# Editing a nanobody against a condensation domain-containing protein

The target is a condensation domain-containing protein, or possibly one domain of it: MNPTQYMYLGPNRPFGLPLVTRAIFRGDPEKTFPQLSALFEQHKELRTLFVPVAELATSRMLLTMQGTALHNAYAAIKSASAKARK

The starting binder is a nanobody, numbered sequentially along its chain as the target is: QVQLQESGGGLVQAGGSLRLSCAASGSNSDFQFWGWYRQAPGKEREQVAGIHRSWYADYADSVKGRFTISRDNDTVYLQMNSLKPEDTAVYYCAALIPRSEGSDRPKLYWGQGTQVTVSS

Every structure and binding effect described here is computed rather than measured.

Candidate 1 edits the starting binder with S54P and Y56I in CDR2 and P98G in CDR3. The starting design has no reliable pose, so the old residues have no known partners. Predicted affinity is lower. The candidate finds no dependable placement either, leaving no contacts to explain the result, and the starting design remains the current lead.

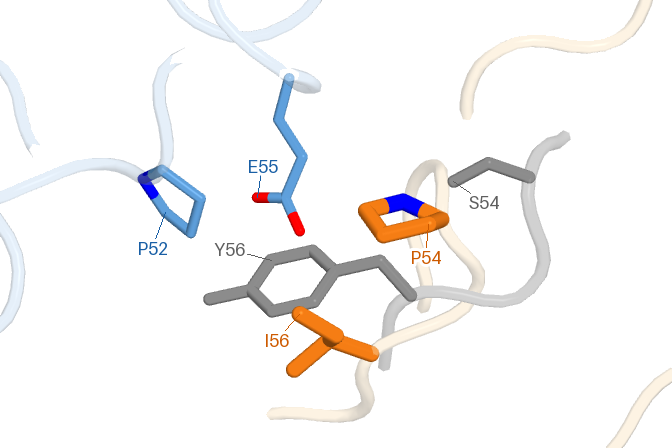
Binder edits Y56I and S54P with target P52 and E55, showing old side chains in gray, new ones in orange and target residues in blue. Dashes in these pictures mark polar contacts in a single prediction; only those that persist from model to model count as bonds in the text.

Candidate 2 tries P98L alone, exchanging a rigid CDR3 proline with no established contacts for a larger, more flexible hydrocarbon side chain. The edit is predicted to be damaging and is dropped. The pose is still uncertain, so this says little about what position 98 would need in a settled complex.

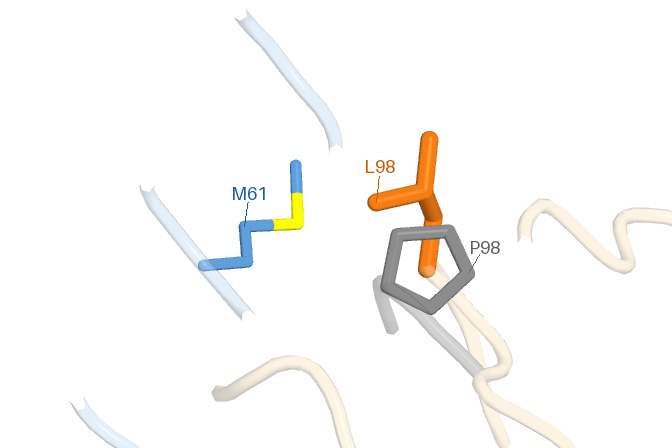
Binder edit P98L with target M61.

Candidate 3 combines Y56R in CDR2 with R105Q and L108Q in CDR3, again at positions without known partners. It is predicted to bind more tightly and becomes the current lead. A defined pose appears, in which binder R56 forms a salt bridge with target E55, binder Q108 rests against target M65, and binder Q105 makes no lasting contact. The charge pair may help anchor the nanobody, but the three edits share the credit.

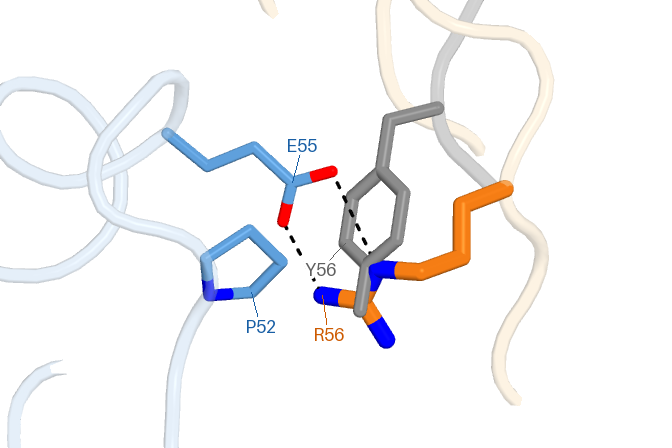
Binder edit Y56R with target P52 and E55.

Candidate 4 makes F33H in CDR1, plus H52G and D58I in CDR2. In the current lead, binder F33 lies against target T58 and L62, binder H52 touches target E55, and binder D58 has no stable partner. Predicted affinity is much higher, and all three edits are kept. Binder H33 touches target L62, binder G52 only grazes target E55, and binder I58 settles against target T48 and A69.

The pose also shifts. Binder Q32 reaches target T58, binder Q47 reaches target A69, and the backbone of binder S54 hydrogen-bonds to target E55. The salt bridge from binder R56 disappears, as do the contacts of binder Y37 with target T68 and binder L96 with target M61. Replacing a charge with a hydrocarbon at binder 58 and clearing space at binder 52 may allow a better fit, though neither effect is isolated.

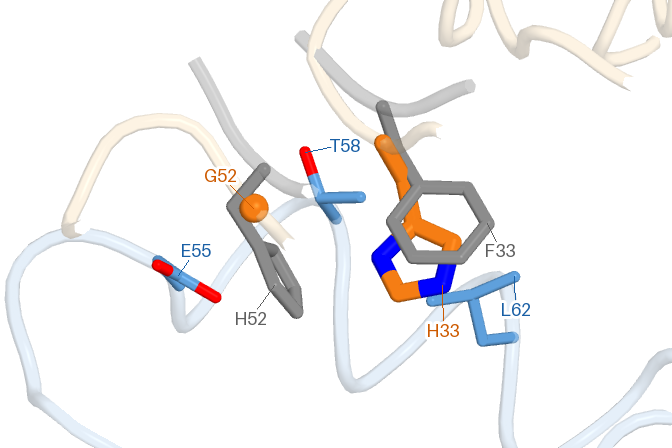
Binder edits F33H and H52G with target E55, T58 and L62.

Candidate 5 returns to P98L, now that binder P98 sits against target M61. The edit is predicted to stabilize the complex and is carried forward. Leucine spans target A57, T58 and M61, although binder L96 loses contact with target M65. The longer side chain probably covers more of this largely nonpolar helix face. The same edit was unfavorable in candidate 2, so its value depends on the rest of the binder.

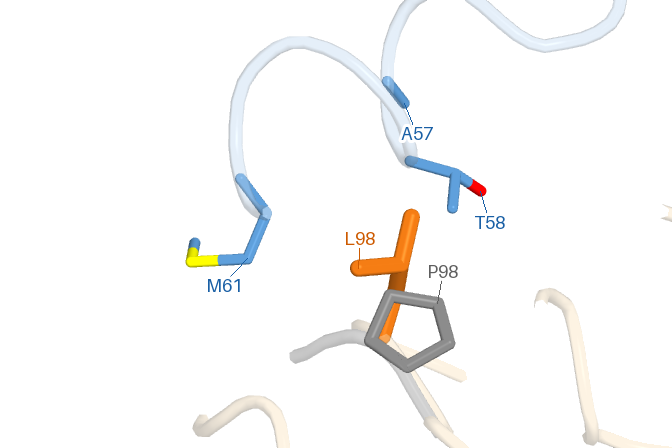
Binder edit P98L with target A57, T58 and M61.

Candidate 6 makes I58R, replacing the binder isoleucine that nestles against target T48 and A69. This is predicted to be severely damaging and is discarded. The binder no longer has a reliable pose. Threonine and alanine offer methyl groups but no opposite charge, so a long, positively charged side chain is probably a poor match.

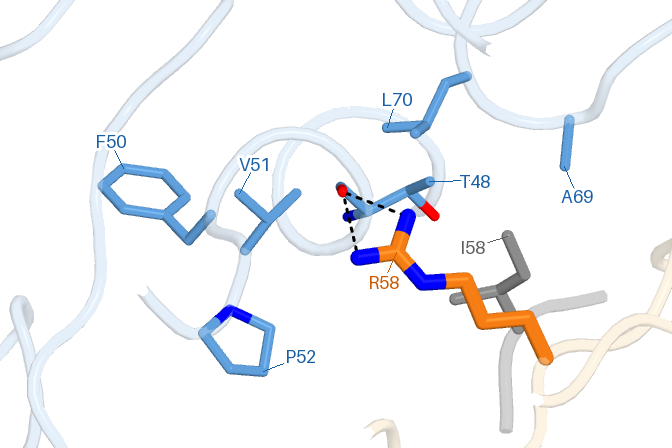
Binder edit I58R with target T48, F50, V51, P52, A69 and L70.

Candidate 7 restores the original CDR1 phenylalanine through H33F, where the binder histidine touches target L62. Predicted affinity falls sharply, and the current lead stands. No dependable pose remains. Phenylalanine would ordinarily suit a leucine neighbor, and it made that contact before the pose shifted, so histidine's smaller size or its polarity may matter in the present arrangement.

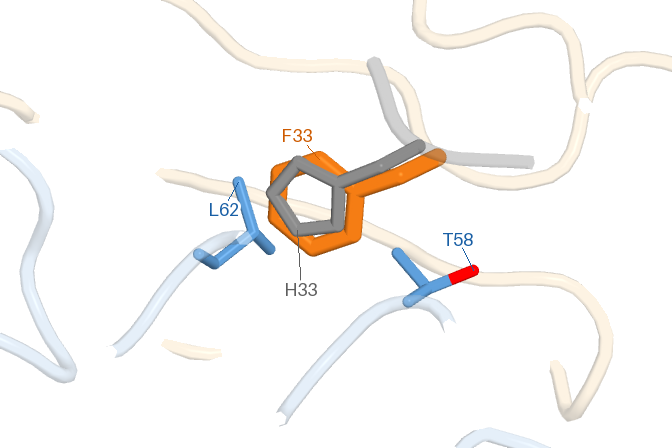
Binder edit H33F with target T58 and L62.

Candidate 8 tries H33Y at the same binder position beside target L62. It is predicted to bind far more weakly and is set aside. The placement again becomes uncertain. Tyrosine can hydrogen-bond, as histidine can, so simply offering a polar group on an aromatic ring does not appear to be enough.

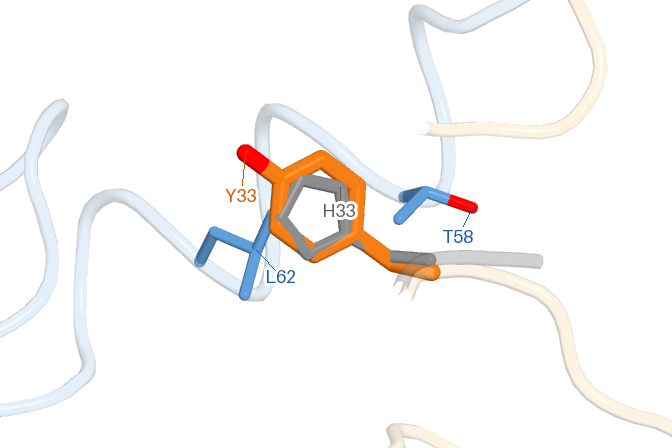
Binder edit H33Y with target T58 and L62.

Candidate 9 edits all three loops with Q32F, I58Y and P106S. Binder Q32 touches target T58, binder I58 touches target T48 and A69, and binder P106 touches target M61. The combination is predicted to destabilize the complex greatly and is rejected. It has no trustworthy pose. Two added rings could crowd the interface, and losing proline could loosen CDR3, but the causes cannot be separated.

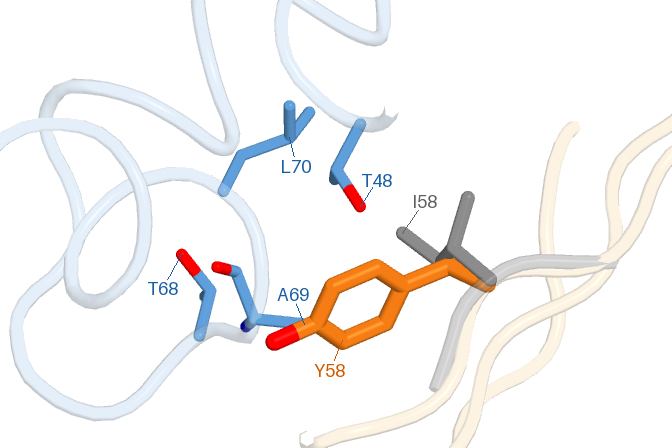
Binder edit I58Y, laid onto the earlier design's pose, with target T48, T68, A69 and L70.

Candidate 10 makes Q108V in CDR3, where the binder glutamine lies against target M65. Predicted affinity is lower, so glutamine stays. Valine scarcely reaches the methionine, and a new contact between binder L96 and target M61 does not make up the difference. Reach seems to matter here, since valine is more hydrophobic but shorter.

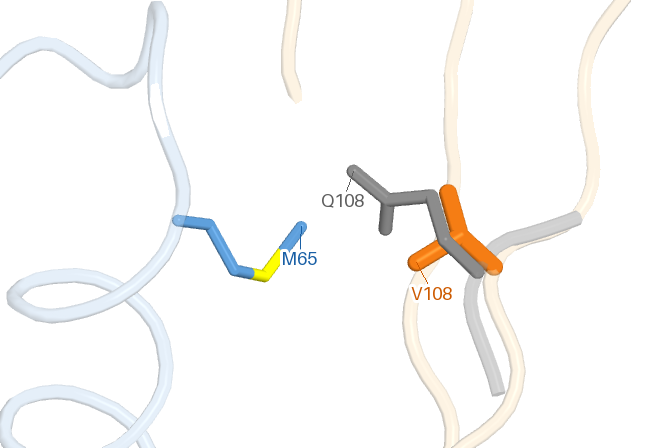
Binder edit Q108V with target M65.

Candidate 11 makes Q32N, shortening by one carbon a CDR1 side chain that touches target T58. The edit is predicted to be advantageous, and this candidate becomes the current lead. Asparagine touches the same threonine, so the contacts do not explain the gain. One possibility is that a shorter amide has less flexibility to give up on binding.

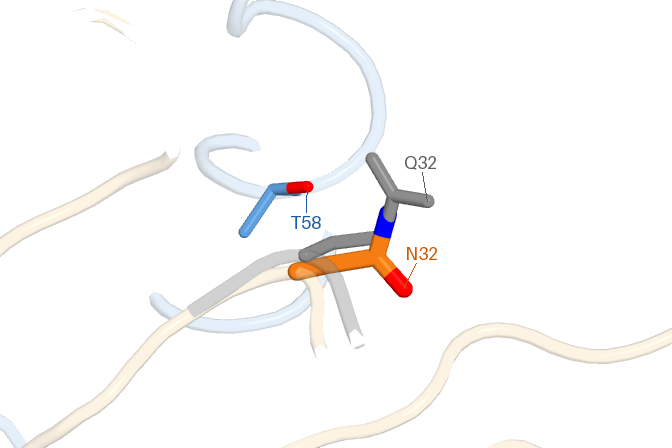
Binder edit Q32N with target T58.

Candidate 12 introduces L96K in CDR3. In the current lead, this binder leucine rests on target L62 and M65. The candidate is predicted to bind much more weakly and is dropped. It has no settled pose. Lysine would probably have to shed water from its charged tip between two hydrophobic side chains, neither of which can compensate it.

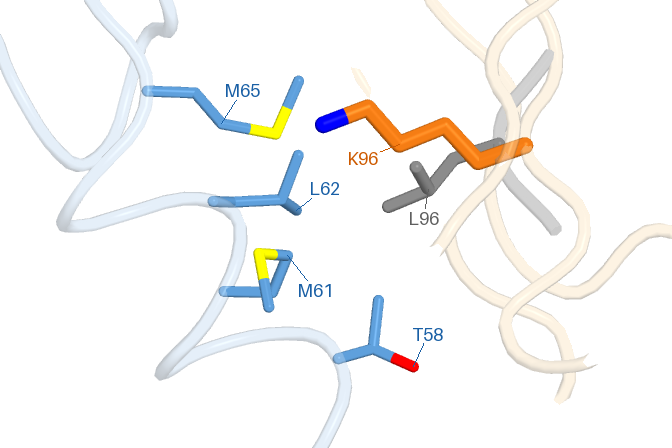
Binder edit L96K, laid onto the earlier design's pose, with target T58, M61, L62 and M65.

Candidate 13 combines R56N, I58Y and L98S. Binder R56 now hydrogen-bonds to the backbone of target R47, T48 and F50 while lying against target T48 and P52. Binder I58 touches target T48 and A69, and binder L98 covers target A57, T58 and M61. Together the edits are predicted to be highly damaging, and none is kept. The pose becomes unreliable. Asparagine lacks arginine's reach, tyrosine adds bulk and serine offers little nonpolar surface, so any of them could contribute.

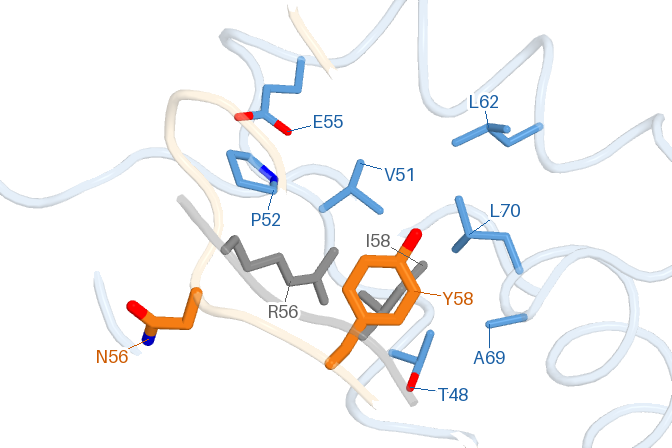
Binder edits R56N and I58Y with target T48, V51, P52, E55, L62, A69 and L70.

Candidate 14 makes H33F, R56Y and I58L. Binder H33 now touches both target T58 and L62, binder R56 holds the target backbone, and binder I58 lies on target T48 and A69. Predicted affinity is lower, and the current lead is unchanged. Binder F33 keeps both of histidine's partners, binder Y56 meets target P52 and E55 without the backbone hydrogen bonds, and binder L58 moves to target L70. Binder N32, Q47 and K64 lose their packing against target T58, A69 and K44, respectively. These scattered losses may explain the decline. Phenylalanine evidently can fit at binder 33 when CDR2 also changes.

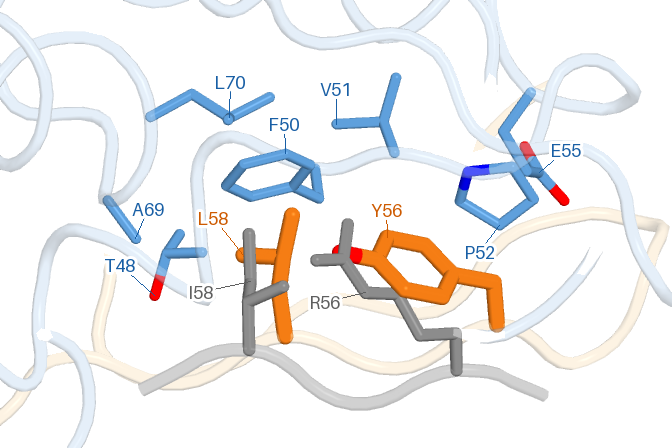
Binder edits R56Y and I58L with target T48, F50, V51, P52, E55, A69 and L70.

Candidate 15 tests H33F alone on the current lead, which, unlike the parent of candidate 7, carries N32. The binder histidine sits against target T58 and L62. The edit is predicted to destabilize the complex severely and is not adopted. The pose is once more uncertain. Comparison with candidate 14 suggests that room for phenylalanine depends on how CDR2 seats the binder.

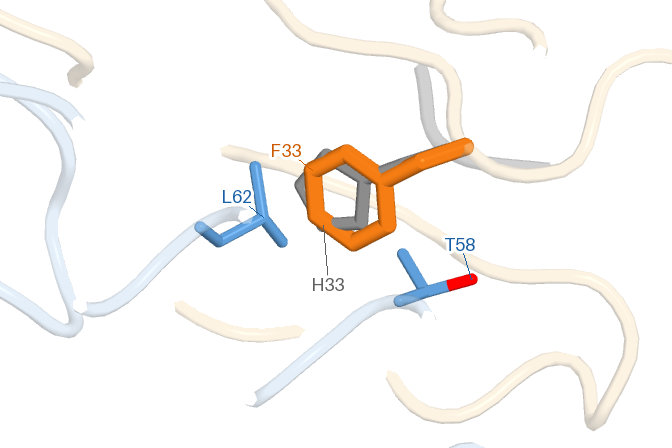
Binder edit H33F with target T58 and L62.

Candidate 16 makes G52K in CDR2, where the binder glycine only brushes target E55. Predicted affinity is far lower, so glycine is retained. No convincing pose emerges, despite the chance to pair lysine with glutamate. The shifted pose first appeared when histidine left this position, along with other edits, so there may be little room for a side chain.

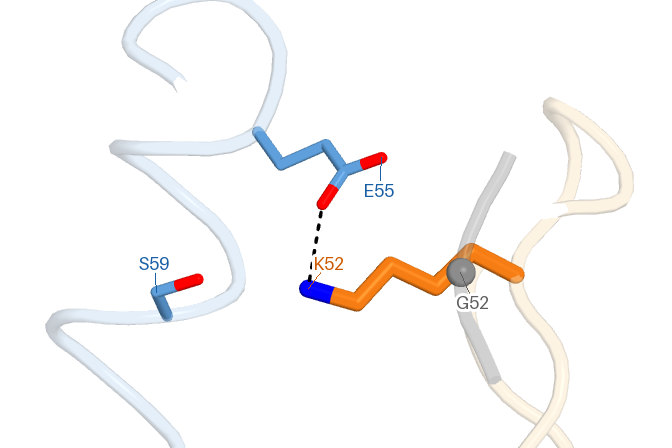
Binder edit G52K with target E55 and S59.

Candidate 17 brings together R56K, L98T and Q108R. Binder R56 bonds to the backbone of target R47, T48 and F50, binder L98 covers target A57, T58 and M61, and binder Q108 touches target M65. The candidate is predicted to bind far more weakly and is discarded. Its placement is unresolved. Lysine keeps arginine's charge but lacks its broad, flat array of hydrogen-bond donors. That may matter, though the two CDR3 edits could equally be responsible.

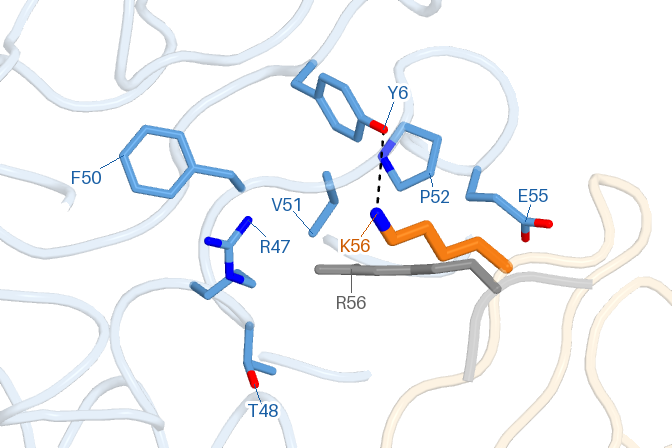
Binder edit R56K with target Y6, R47, T48, F50, V51, P52 and E55.

Candidate 18 joins H33F and R56Y with D104P in CDR3. Binder H33 touches target T58 and L62, binder R56 makes its backbone hydrogen bonds, and binder D104 has no consistent partner. The set is predicted to be damaging and is not carried forward. Binder F33 keeps histidine's contacts, and binder P104 finds none. Binder Y56 lies against target P52 and E55, retaining a backbone bond only to target F50. Binder I58 gains target L70 and binder K64 hydrogen-bonds to target T48, but the packing of binder N32, Q47 and K64 is lost as in candidate 14. Tyrosine at binder 56 again seems to accommodate F33, in a less favorable arrangement.

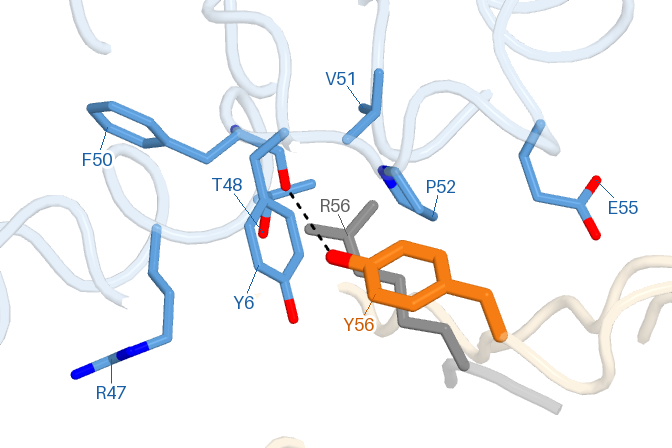
Binder edit R56Y with target Y6, R47, T48, F50, V51, P52 and E55.

Candidate 19 makes P106L, replacing a CDR3 proline that rests on target M61. The edit is predicted to destabilize the complex, so proline stays. Leucine hardly touches the methionine, while binder H33 loses target T58 and binder Q108 loses target M65. Proline restricts the backbone, and these wider losses suggest that it holds the loop in a useful shape.

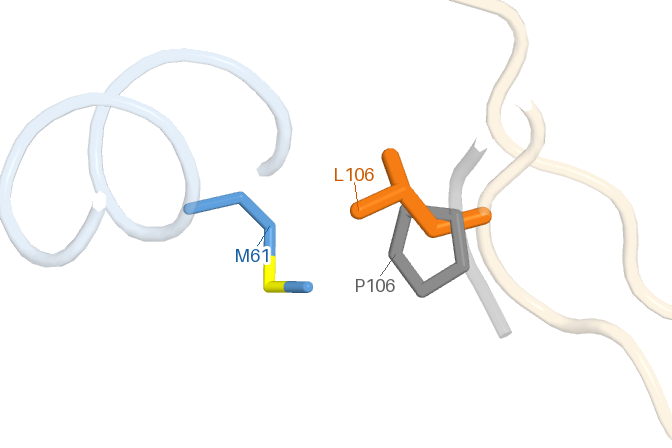
Binder edit P106L with target M61.

The best design overall is candidate 11, which carries Q32N, F33H, H52G, Y56R, D58I, P98L, R105Q and L108Q. It has a confidently modelled interface and much higher predicted affinity than the starting nanobody.

Its sequence is: QVQLQESGGGLVQAGGSLRLSCAASGSNSDFNHWGWYRQAPGKEREQVAGIGRSWRAIYADSVKGRFTISRDNDTVYLQMNSLKPEDTAVYYCAALILRSEGSDQPKQYWGQGTQVTVSS

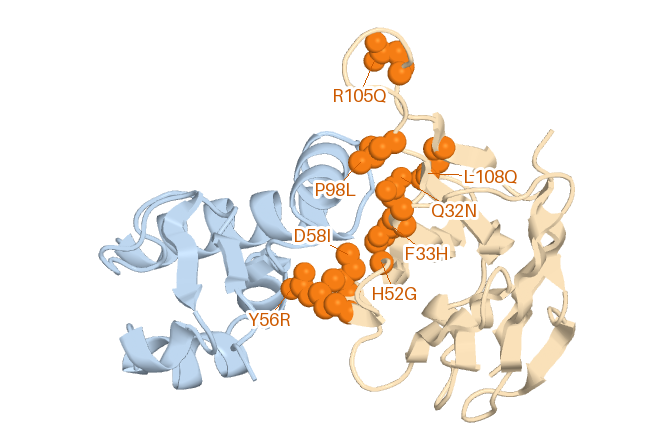
The final complex, with the target in pale blue, the binder in pale orange and side chains that differ from the start as orange spheres.

The predictions favor a binder that covers the largely nonpolar surface formed by target A57, T58, M61, L62 and M65. Leucines at binder 96 and 98 supply hydrophobic packing, proline at 106 appears to shape CDR3, and glutamine at 108 reaches the target's M65. In CDR1, the compact polar side chains of binder N32 and H33 are preferred beside this surface.

In CDR2, the predictions favor arginine at binder 56 to donate hydrogen bonds to the backbone of target R47, T48 and F50, isoleucine at 58 against target T48 and A69, and glycine at 52. Binder S54 hydrogen-bonds to target E55. The framework participates too, with binder Q47 bonding to the backbone of target G67 and A69 and binder K64 to that of target K44, while binder D61 sits close to the like-charged target E45. None of these framework positions was edited, so their importance is untested.

The predictions argue against positive charges at binder 52, 58 and 96, larger aromatic rings at 33, a short valine at 108, and replacing the proline at 106 with leucine. These preferences belong to this pose, since both P98L and H33F behave differently when the surrounding binder changes.